# A nanobody against the PTB domain of Docking protein 3

A proline on one strand of the target, the IRS-type PTB domain of human Docking protein 3, forms a nonpolar patch with the two valines that follow it. The starting nanobody lies across this patch. All structures and binding changes here are computed, not measured in the lab.

Target sequence: EVGEFPVVVQRTEAATRCQLKGPALLVLGPDAIQLREAKGTQALYSWPYHFLRKFGSDKGVFSFEAGRRCHSGEGLFAFSTPCAPDLCRAVAGAIARQRERLPEL

Starting nanobody: QVQLQESGGGLVQPGGSLRLSCAASGFTSDNALMSWVRQAPGEGREWVSSIDVENGRTWYADSVKGRFTIARDNVKNTLYLLMDSLKSDDTAVYYCAKTEESSDGNVHQYWGQGTQVTVSS

In silico complex, binder last:
Amino acid sequence: EVGEFPVVVQRTEAATRCQLKGPALLVLGPDAIQLREAKGTQALYSWPYHFLRKFGSDKGVFSFEAGRRCHSGEGLFAFSTPCAPDLCRAVAGAIARQRERLPEL
Amino acid sequence: QVQLQESGGGLVQPGGSLRLSCAASGFTSDNALMSWVRQAPGEGREWVSSIDVENGRTWYADSVKGRFTIARDNVKNTLYLLMDSLKSDDTAVYYCAKTEESSDGNVHQYWGQGTQVTVSS
């Protein structure tokens, strides 16, 4: 709903464990990041923003560190894309909008 | 090793059209995305459009949707960006990029040198 960003999954220990590689689509929802196959619409994984320890972009790579509560298990997931800064800003924006909908507990 | 060379930029009036080309050479993988990215003076880089090399699926930034078309010629190994209804805020250097997974599993990102597009009356 928030946006779609074509990416290529980088080989990290976490990605290898999850058997993630190659072209894919990151889809930003109101509460989570989803990874979907580029060739179809099936979601492979979903990472709620609340369970991410950190995220950022550097040199064409967008990355986040999943926490232990994620279904993927914890670890670093990294994605190469020419739109890494746009994607990073979109994630920051989605988190900010989530906080506005769910005032401080 | 992939080399990318853009061409087709130039000066055009608002409302006009241009076609950009990006010739790709060297050893390449079909497990890849090819993209157009632009950079206006004094600004960061803005993603424009991408195409999945293997299955041909395309994506566009909202700012260009309906006006730009990305296409690839598999025989010539050439990426195109067809730009219609050009506006002054489309003025930028346009870069071709390829992000691919090589046979060793590593992901590589290649960039061209860019081609200038100027939309001015």
């Amino acid at each position: 709903e928030v946006g779609e960003f074509p990416v290529v999954v980088q080989r990290t220990e976490a990605a290898t464990r999850c058997q993630l590689k190659g072209p894919a689509l990151l889809v930003l929802g109101p509460d989570a990041i989803q990874l979907r196959e580029a060739k179809g619409t099936q979601a492979l994984y979903s990472w709620p923003y609340h369970f991410l320890r950190k995220f950022g972009s550097d040199k064409g790579v967008f990355s986040f560190e999943a926490g232990r509560r994620c279904h993927s298990g914890e670890g670093l997931f990294a994605f190469s894309t020419p739109c890494a800064p746009d994607l990073c800003r979109a994630v920051a924006g989605a988190i900010a909008r989530q906080r506005e909908r769910l005032p401080e507990l | 090793q992939v080399q990318l060379q853009e061409s087709g930029g130039g000066l055009v009036q608002p409302g006009g059209s241009l076609r950009l080309s990006c010739a790709a050479s060297g050893f390449t993988s079909d497990n890849a995305l090819m993209s157009w990215v632009r950079q206006a003076p004094g600004e960061g880089r803005e993603w424009v459009s991408s195409i999945d090399v293997e299955n041909g699926r395309t994506w566009y930034a909202d700012s260009v949707k309906g006006r730009f078309t990305i296409a690839r010629d598999n025989v010539k190994n050439t990426l195109y960006l067809l730009m219609d209804s050009l506006k002054s805020d489309d003025t930028a250097v346009y870069y071709c990029a390829k992000t691919e997974e090589s046979s060793d599993g590593n992901v590589h990102q290649y960039w061209g040198q860019g081609t200038q597009v100027t939309v001015s009356s």

Numbering runs sequentially along each chain, not by an antibody scheme. Each mutant is made from and compared with the template, the best design so far.

## CDR3 beside the target's V8 and G22

Does predicted binding go down after E101->F? Yes, sharply. The binder's E101, in CDR3, only grazes the target's G22, and with phenylalanine the nanobody cannot be placed reliably. A large ring may suit this spot poorly, but there are no dependable new contacts to show why.

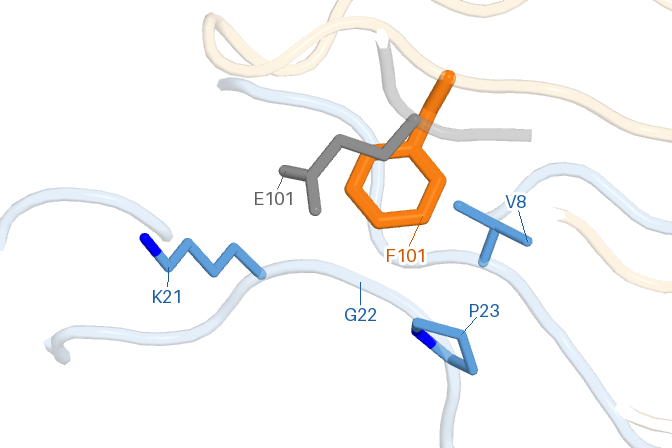
E101->F near the target's V8, K21, G22 and P23, with the old side chain gray, the new one orange and target residues blue. Throughout, dashed lines are the polar contacts of just the one model drawn; the description keeps to bonds found in a majority of the models.

Is binding expected to be preserved with T99->D? Yes, essentially, and the template stays as it is. Like threonine, aspartate rests against the target's V8 and S80, and it adds a hydrogen bond to S80. That gain may be offset by placing a charge beside a valine.

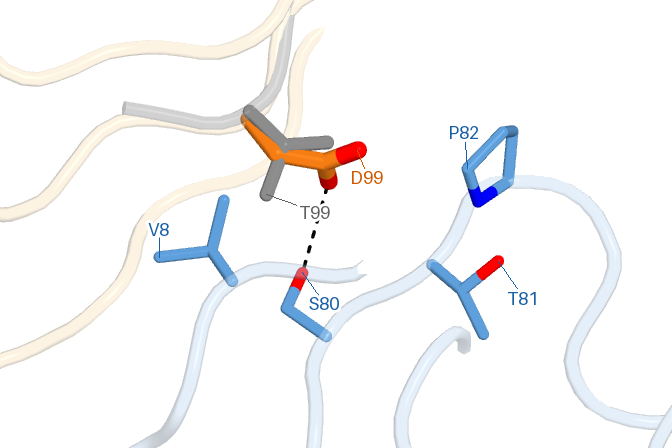
T99->D with the target's V8, S80, T81 and P82.

What is the predicted effect of E101->Y? It is very unfavourable. The glancing contact with the target's G22 again gives way to an uncertain placement. Adding a hydroxyl does not rescue the ring, which suggests a problem of size or shape.

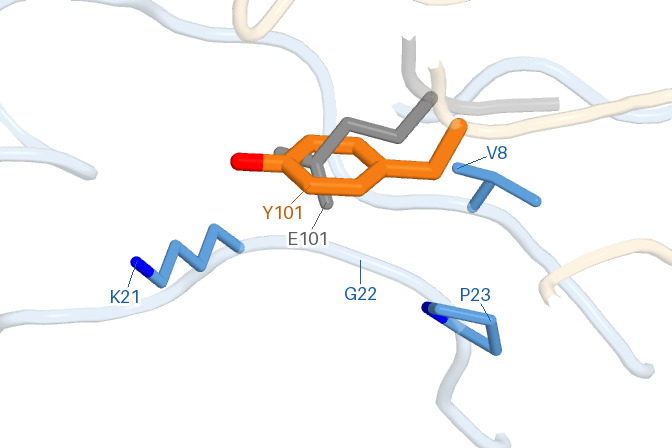
E101->Y with the target's V8, K21, G22 and P23.

## CDR1 and CDR2 around the target's P6

How does L33->W affect the computed favourability of binding? It goes up, and this mutant becomes the template. In CDR1, leucine covers the target's P6, V7 and V8. Tryptophan gives up V8 but reaches P23, L25 and A38, and hydrogen-bonds to the backbone of V7. The indole probably suits this strand because it combines a broad nonpolar face with an NH donor. Elsewhere, the binder's W59 and E101 gain hydrogen bonds to the target's E4 and G22 backbone, respectively.

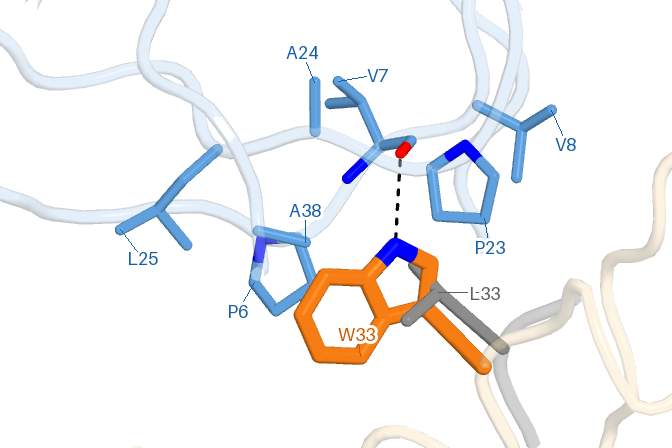
L33->W with the target's P6, V7, V8, P23, L25 and A38.

Does modelled binding drop after D30->G/W33->L/E54->D/T99->V? Yes, it drops. The binder's L33 touches only the target's P6, and D54 lacks the salt bridge that the longer E54 makes with the target's K39. Valine at 99 keeps the target's V8 and S80 and adds P82, while binder position 30 has no lasting contact either way. The losses at 33 and 54 are plausible causes, though neither is isolated.

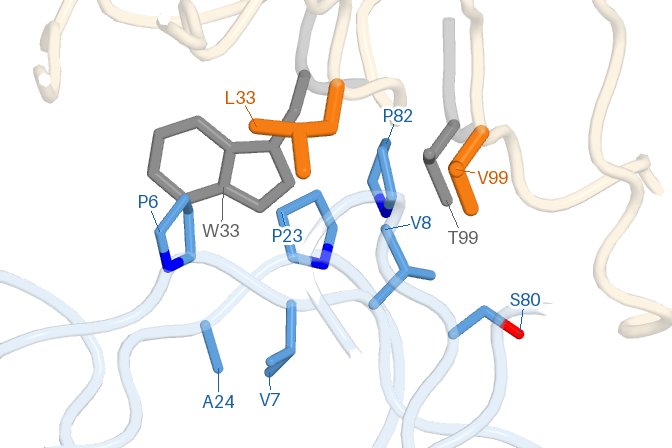
W33->L/T99->V with the target's P6, V7, V8, S80 and P82.

Is predicted binding preserved with W59->Y? It is preserved and improved, so Y59 joins the template. This CDR2 tyrosine still lies against the target's P6 and L25, but loses tryptophan's packing and hydrogen bond with the target's E4. The contacts alone do not explain the gain.

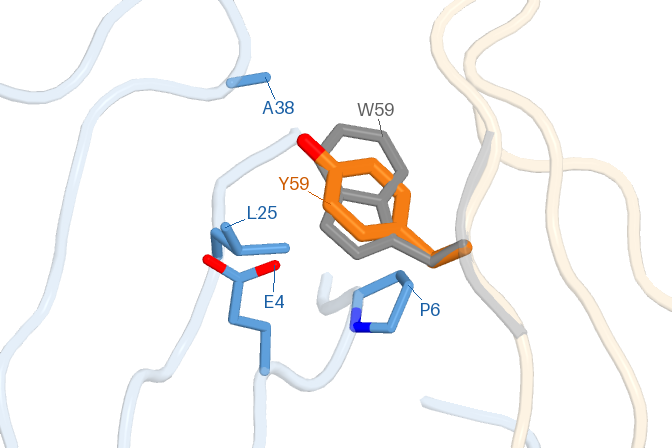
W59->Y with the target's E4, P6, L25 and A38.

What effect does W33->L have on its own? An unfavourable one: predicted binding suffers. Leucine regains the target's V8 but gives up P23, L25 and the hydrogen bond to the V7 backbone. Tryptophan is thus preferred with either aromatic residue at binder position 59, probably for its reach and its donor.

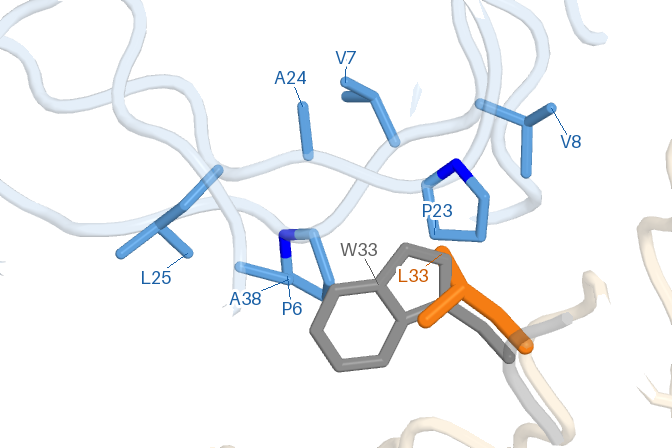
W33->L with the target's P6, V7, V8, P23 and L25.

How does the computed favourability of binding respond to W33->L/Y59->W/T99->V/E101->F? It falls steeply. The binder's L33 retains only the target's P6, W59 adds the target's E4, and V99 trades the target's S80 for P82. Phenylalanine at 101 replaces a hydrogen bond to the target's G22 backbone with packing against V8, K21, G22 and P23. Added packing does not save this mutant, which combines two substitutions that each fare badly alone.

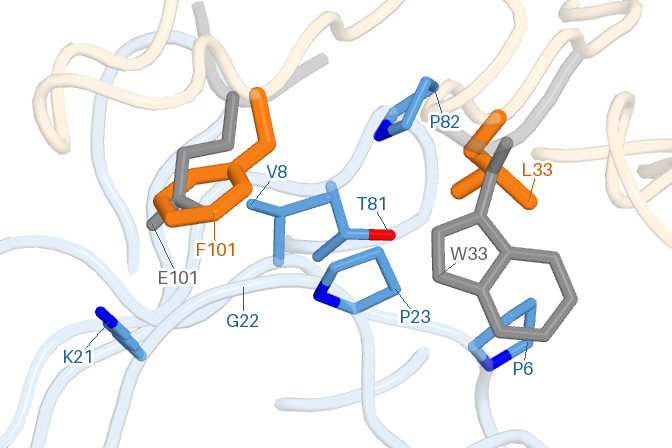
W33->L/E101->F with the target's P6, V8, K21, G22 and P23.

## The flanks at the target's P23 and P82

Is binding predicted to fall after N31->L? No, it stays about level, and the template keeps asparagine. Either side chain at this CDR1 position leans on the target's P23, so extra nonpolar character seems to add little. Elsewhere, the binder's Q109 gains the target's P82, while the binder's Y59 loses the target's P6.

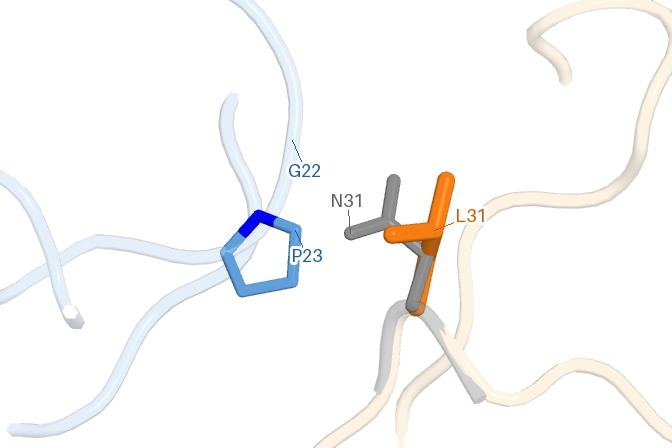
N31->L with the target's G22 and P23.

Does the A97->W mutant preserve modelled binding? No, it is reduced. At the base of CDR3, alanine just brushes the target's P82, whereas tryptophan presses against T81 and P82. Across the interface, however, the binder's N31 and W33 both lose the target's P23, and W33 also loses its packing with the target's V7. The added bulk may lever CDR1 out of place.

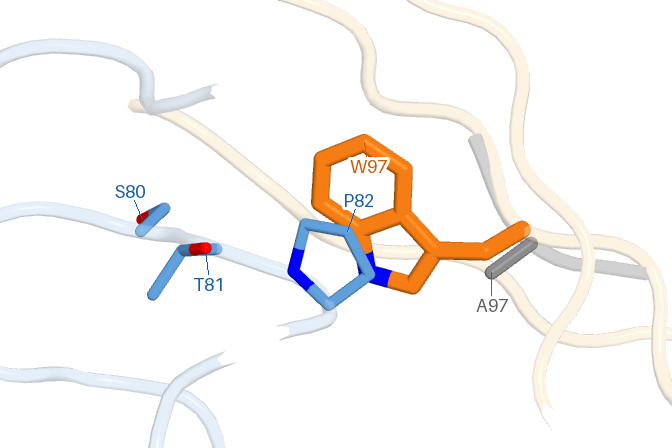
A97->W with the target's S80, T81 and P82.

## The CDR loops across the site

How would one describe the effect of N31->D/W33->L/Y59->W/V107->P? It is unfavourable, with weaker predicted binding. The nanobody shifts on the target. Its D31 leaves the target's P23 for G22 and a salt bridge with R11, while its L33 lacks the hydrogen bond to the target's V7. Its W59 moves off the target's P6 toward P23, A24 and the E37 backbone, and its P107 meets the target's K59 instead of V8. The new contacts apparently do not make up for the old arrangement.

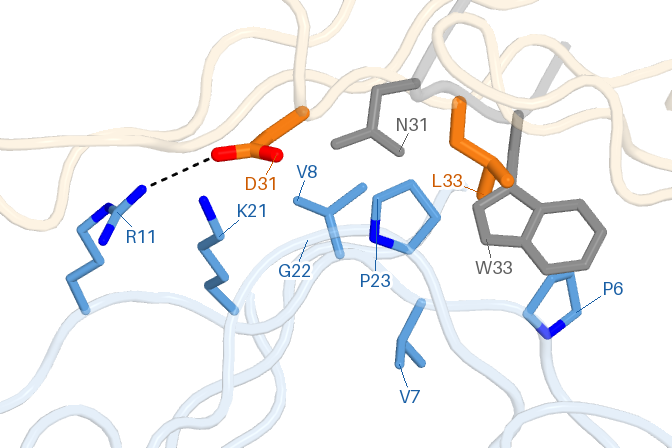
N31->D/W33->L with the target's P6, V7, V8, R11, G22 and P23.

What happens to the predicted favourability of binding with W33->L/Y59->W/E101->T/V107->P? It goes far down. In the template, these positions cover the target's P6, V7, V8, P23 and L25 and hydrogen-bond to its backbone at V7 and G22. The mutant has no trustworthy binding arrangement, so contacts cannot say which substitution matters most.

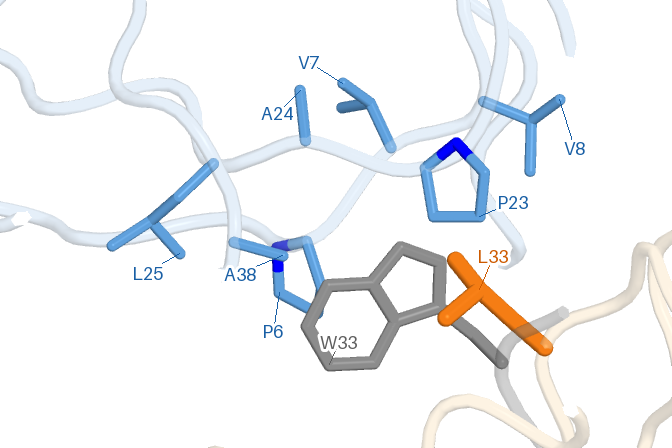
W33->L with the target's P6, V7, V8, P23, L25 and A38.

Does computed binding weaken after W33->L/E54->D/Y59->W/Q109->M? Yes, it weakens. The binder's L33 loses the target's L25 and the bond to V7, and the binder's W59 trades the target's P6 for A38. In CDR3, methionine replaces a hydrogen bond to the target's T81 backbone with packing along G60, S80, T81 and P82. The binder's D54 keeps the salt bridge to the target's K39 this time, so aspartate does not always break it.

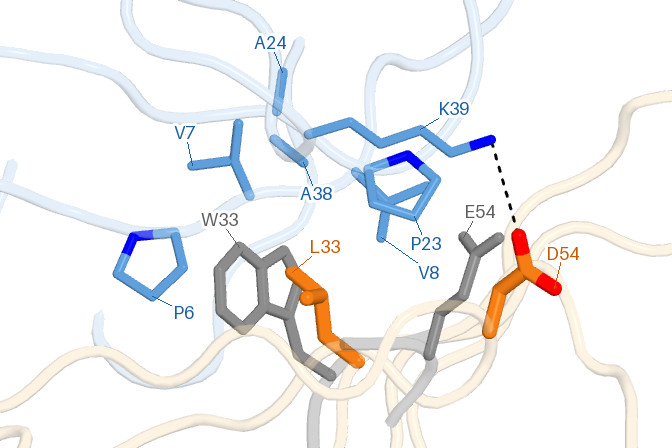
W33->L/E54->D with the target's P6, V7, V8, P23 and K39.

Is predicted binding preserved with D52->F/Y59->W/E101->I/Q109->I? It is preserved and slightly improved, and all four substitutions are carried forward. In CDR2, D52 hardly reaches the target's A38, but phenylalanine settles against the target's P23, A38 and K39. The binder's W59 leaves the target's P6 and regains its hydrogen bond to E4. Both isoleucines exchange hydrogen bonds to the target's backbone for packing, 101 against the target's V8 and 109 against its G60 and T81. Broader nonpolar coverage may explain the small gain, but no single substitution can take the credit.

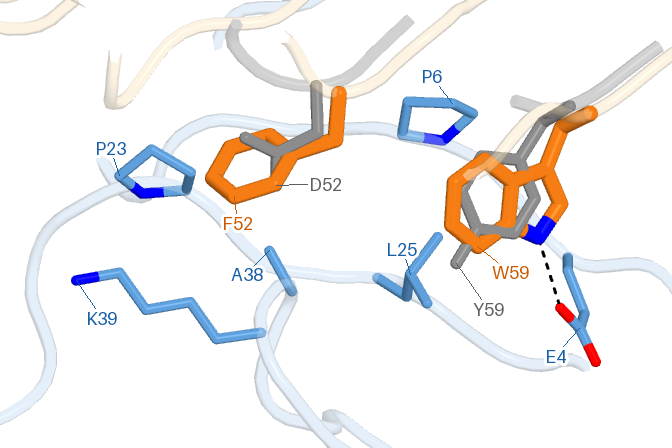
D52->F/Y59->W with the target's E4, P6, P23, L25, A38 and K39.

## The whole interface

This last mutant is the best design overall, and is predicted to bind far better than the starting nanobody. It differs from the start by L33->W/D52->F/E101->I/Q109->I, with position 59 back at tryptophan.

Final nanobody: QVQLQESGGGLVQPGGSLRLSCAASGFTSDNAWMSWVRQAPGEGREWVSSIFVENGRTWYADSVKGRFTIARDNVKNTLYLLMDSLKSDDTAVYYCAKTEISSDGNVHIYWGQGTQVTVSS

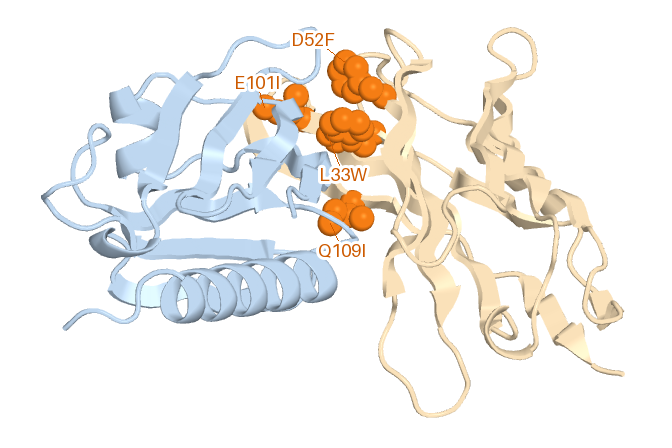
The final complex, with the target pale blue, the binder pale orange and side chains that differ from the start as orange spheres.

What does this target want from a binder? Most clearly, the predictions favour tryptophan at binder position 33, spanning the target's P6, V7, L25 and A38 and hydrogen-bonding to the V7 backbone. They also favour an aromatic residue at 59 against the target's L25. Tyrosine wins the direct comparison there, although the best design carries tryptophan.

Around this core, the favoured design has phenylalanine at 52 and isoleucines at 101 and 109, which are supported only as a group. Its E54 pairs with the target's K39, and its compact T99 and V107 cover the target's V8 and S80. The framework takes part too, with W47 on the target's P6 and C83, and V37 and W111 on the target's P82.

The predictions argue against leucine at binder position 33, phenylalanine or tyrosine at 101, and a bulky tryptophan at 97. Extra contacts at one position are no guarantee of improvement, especially when they disturb the fit along the target's P6 strand.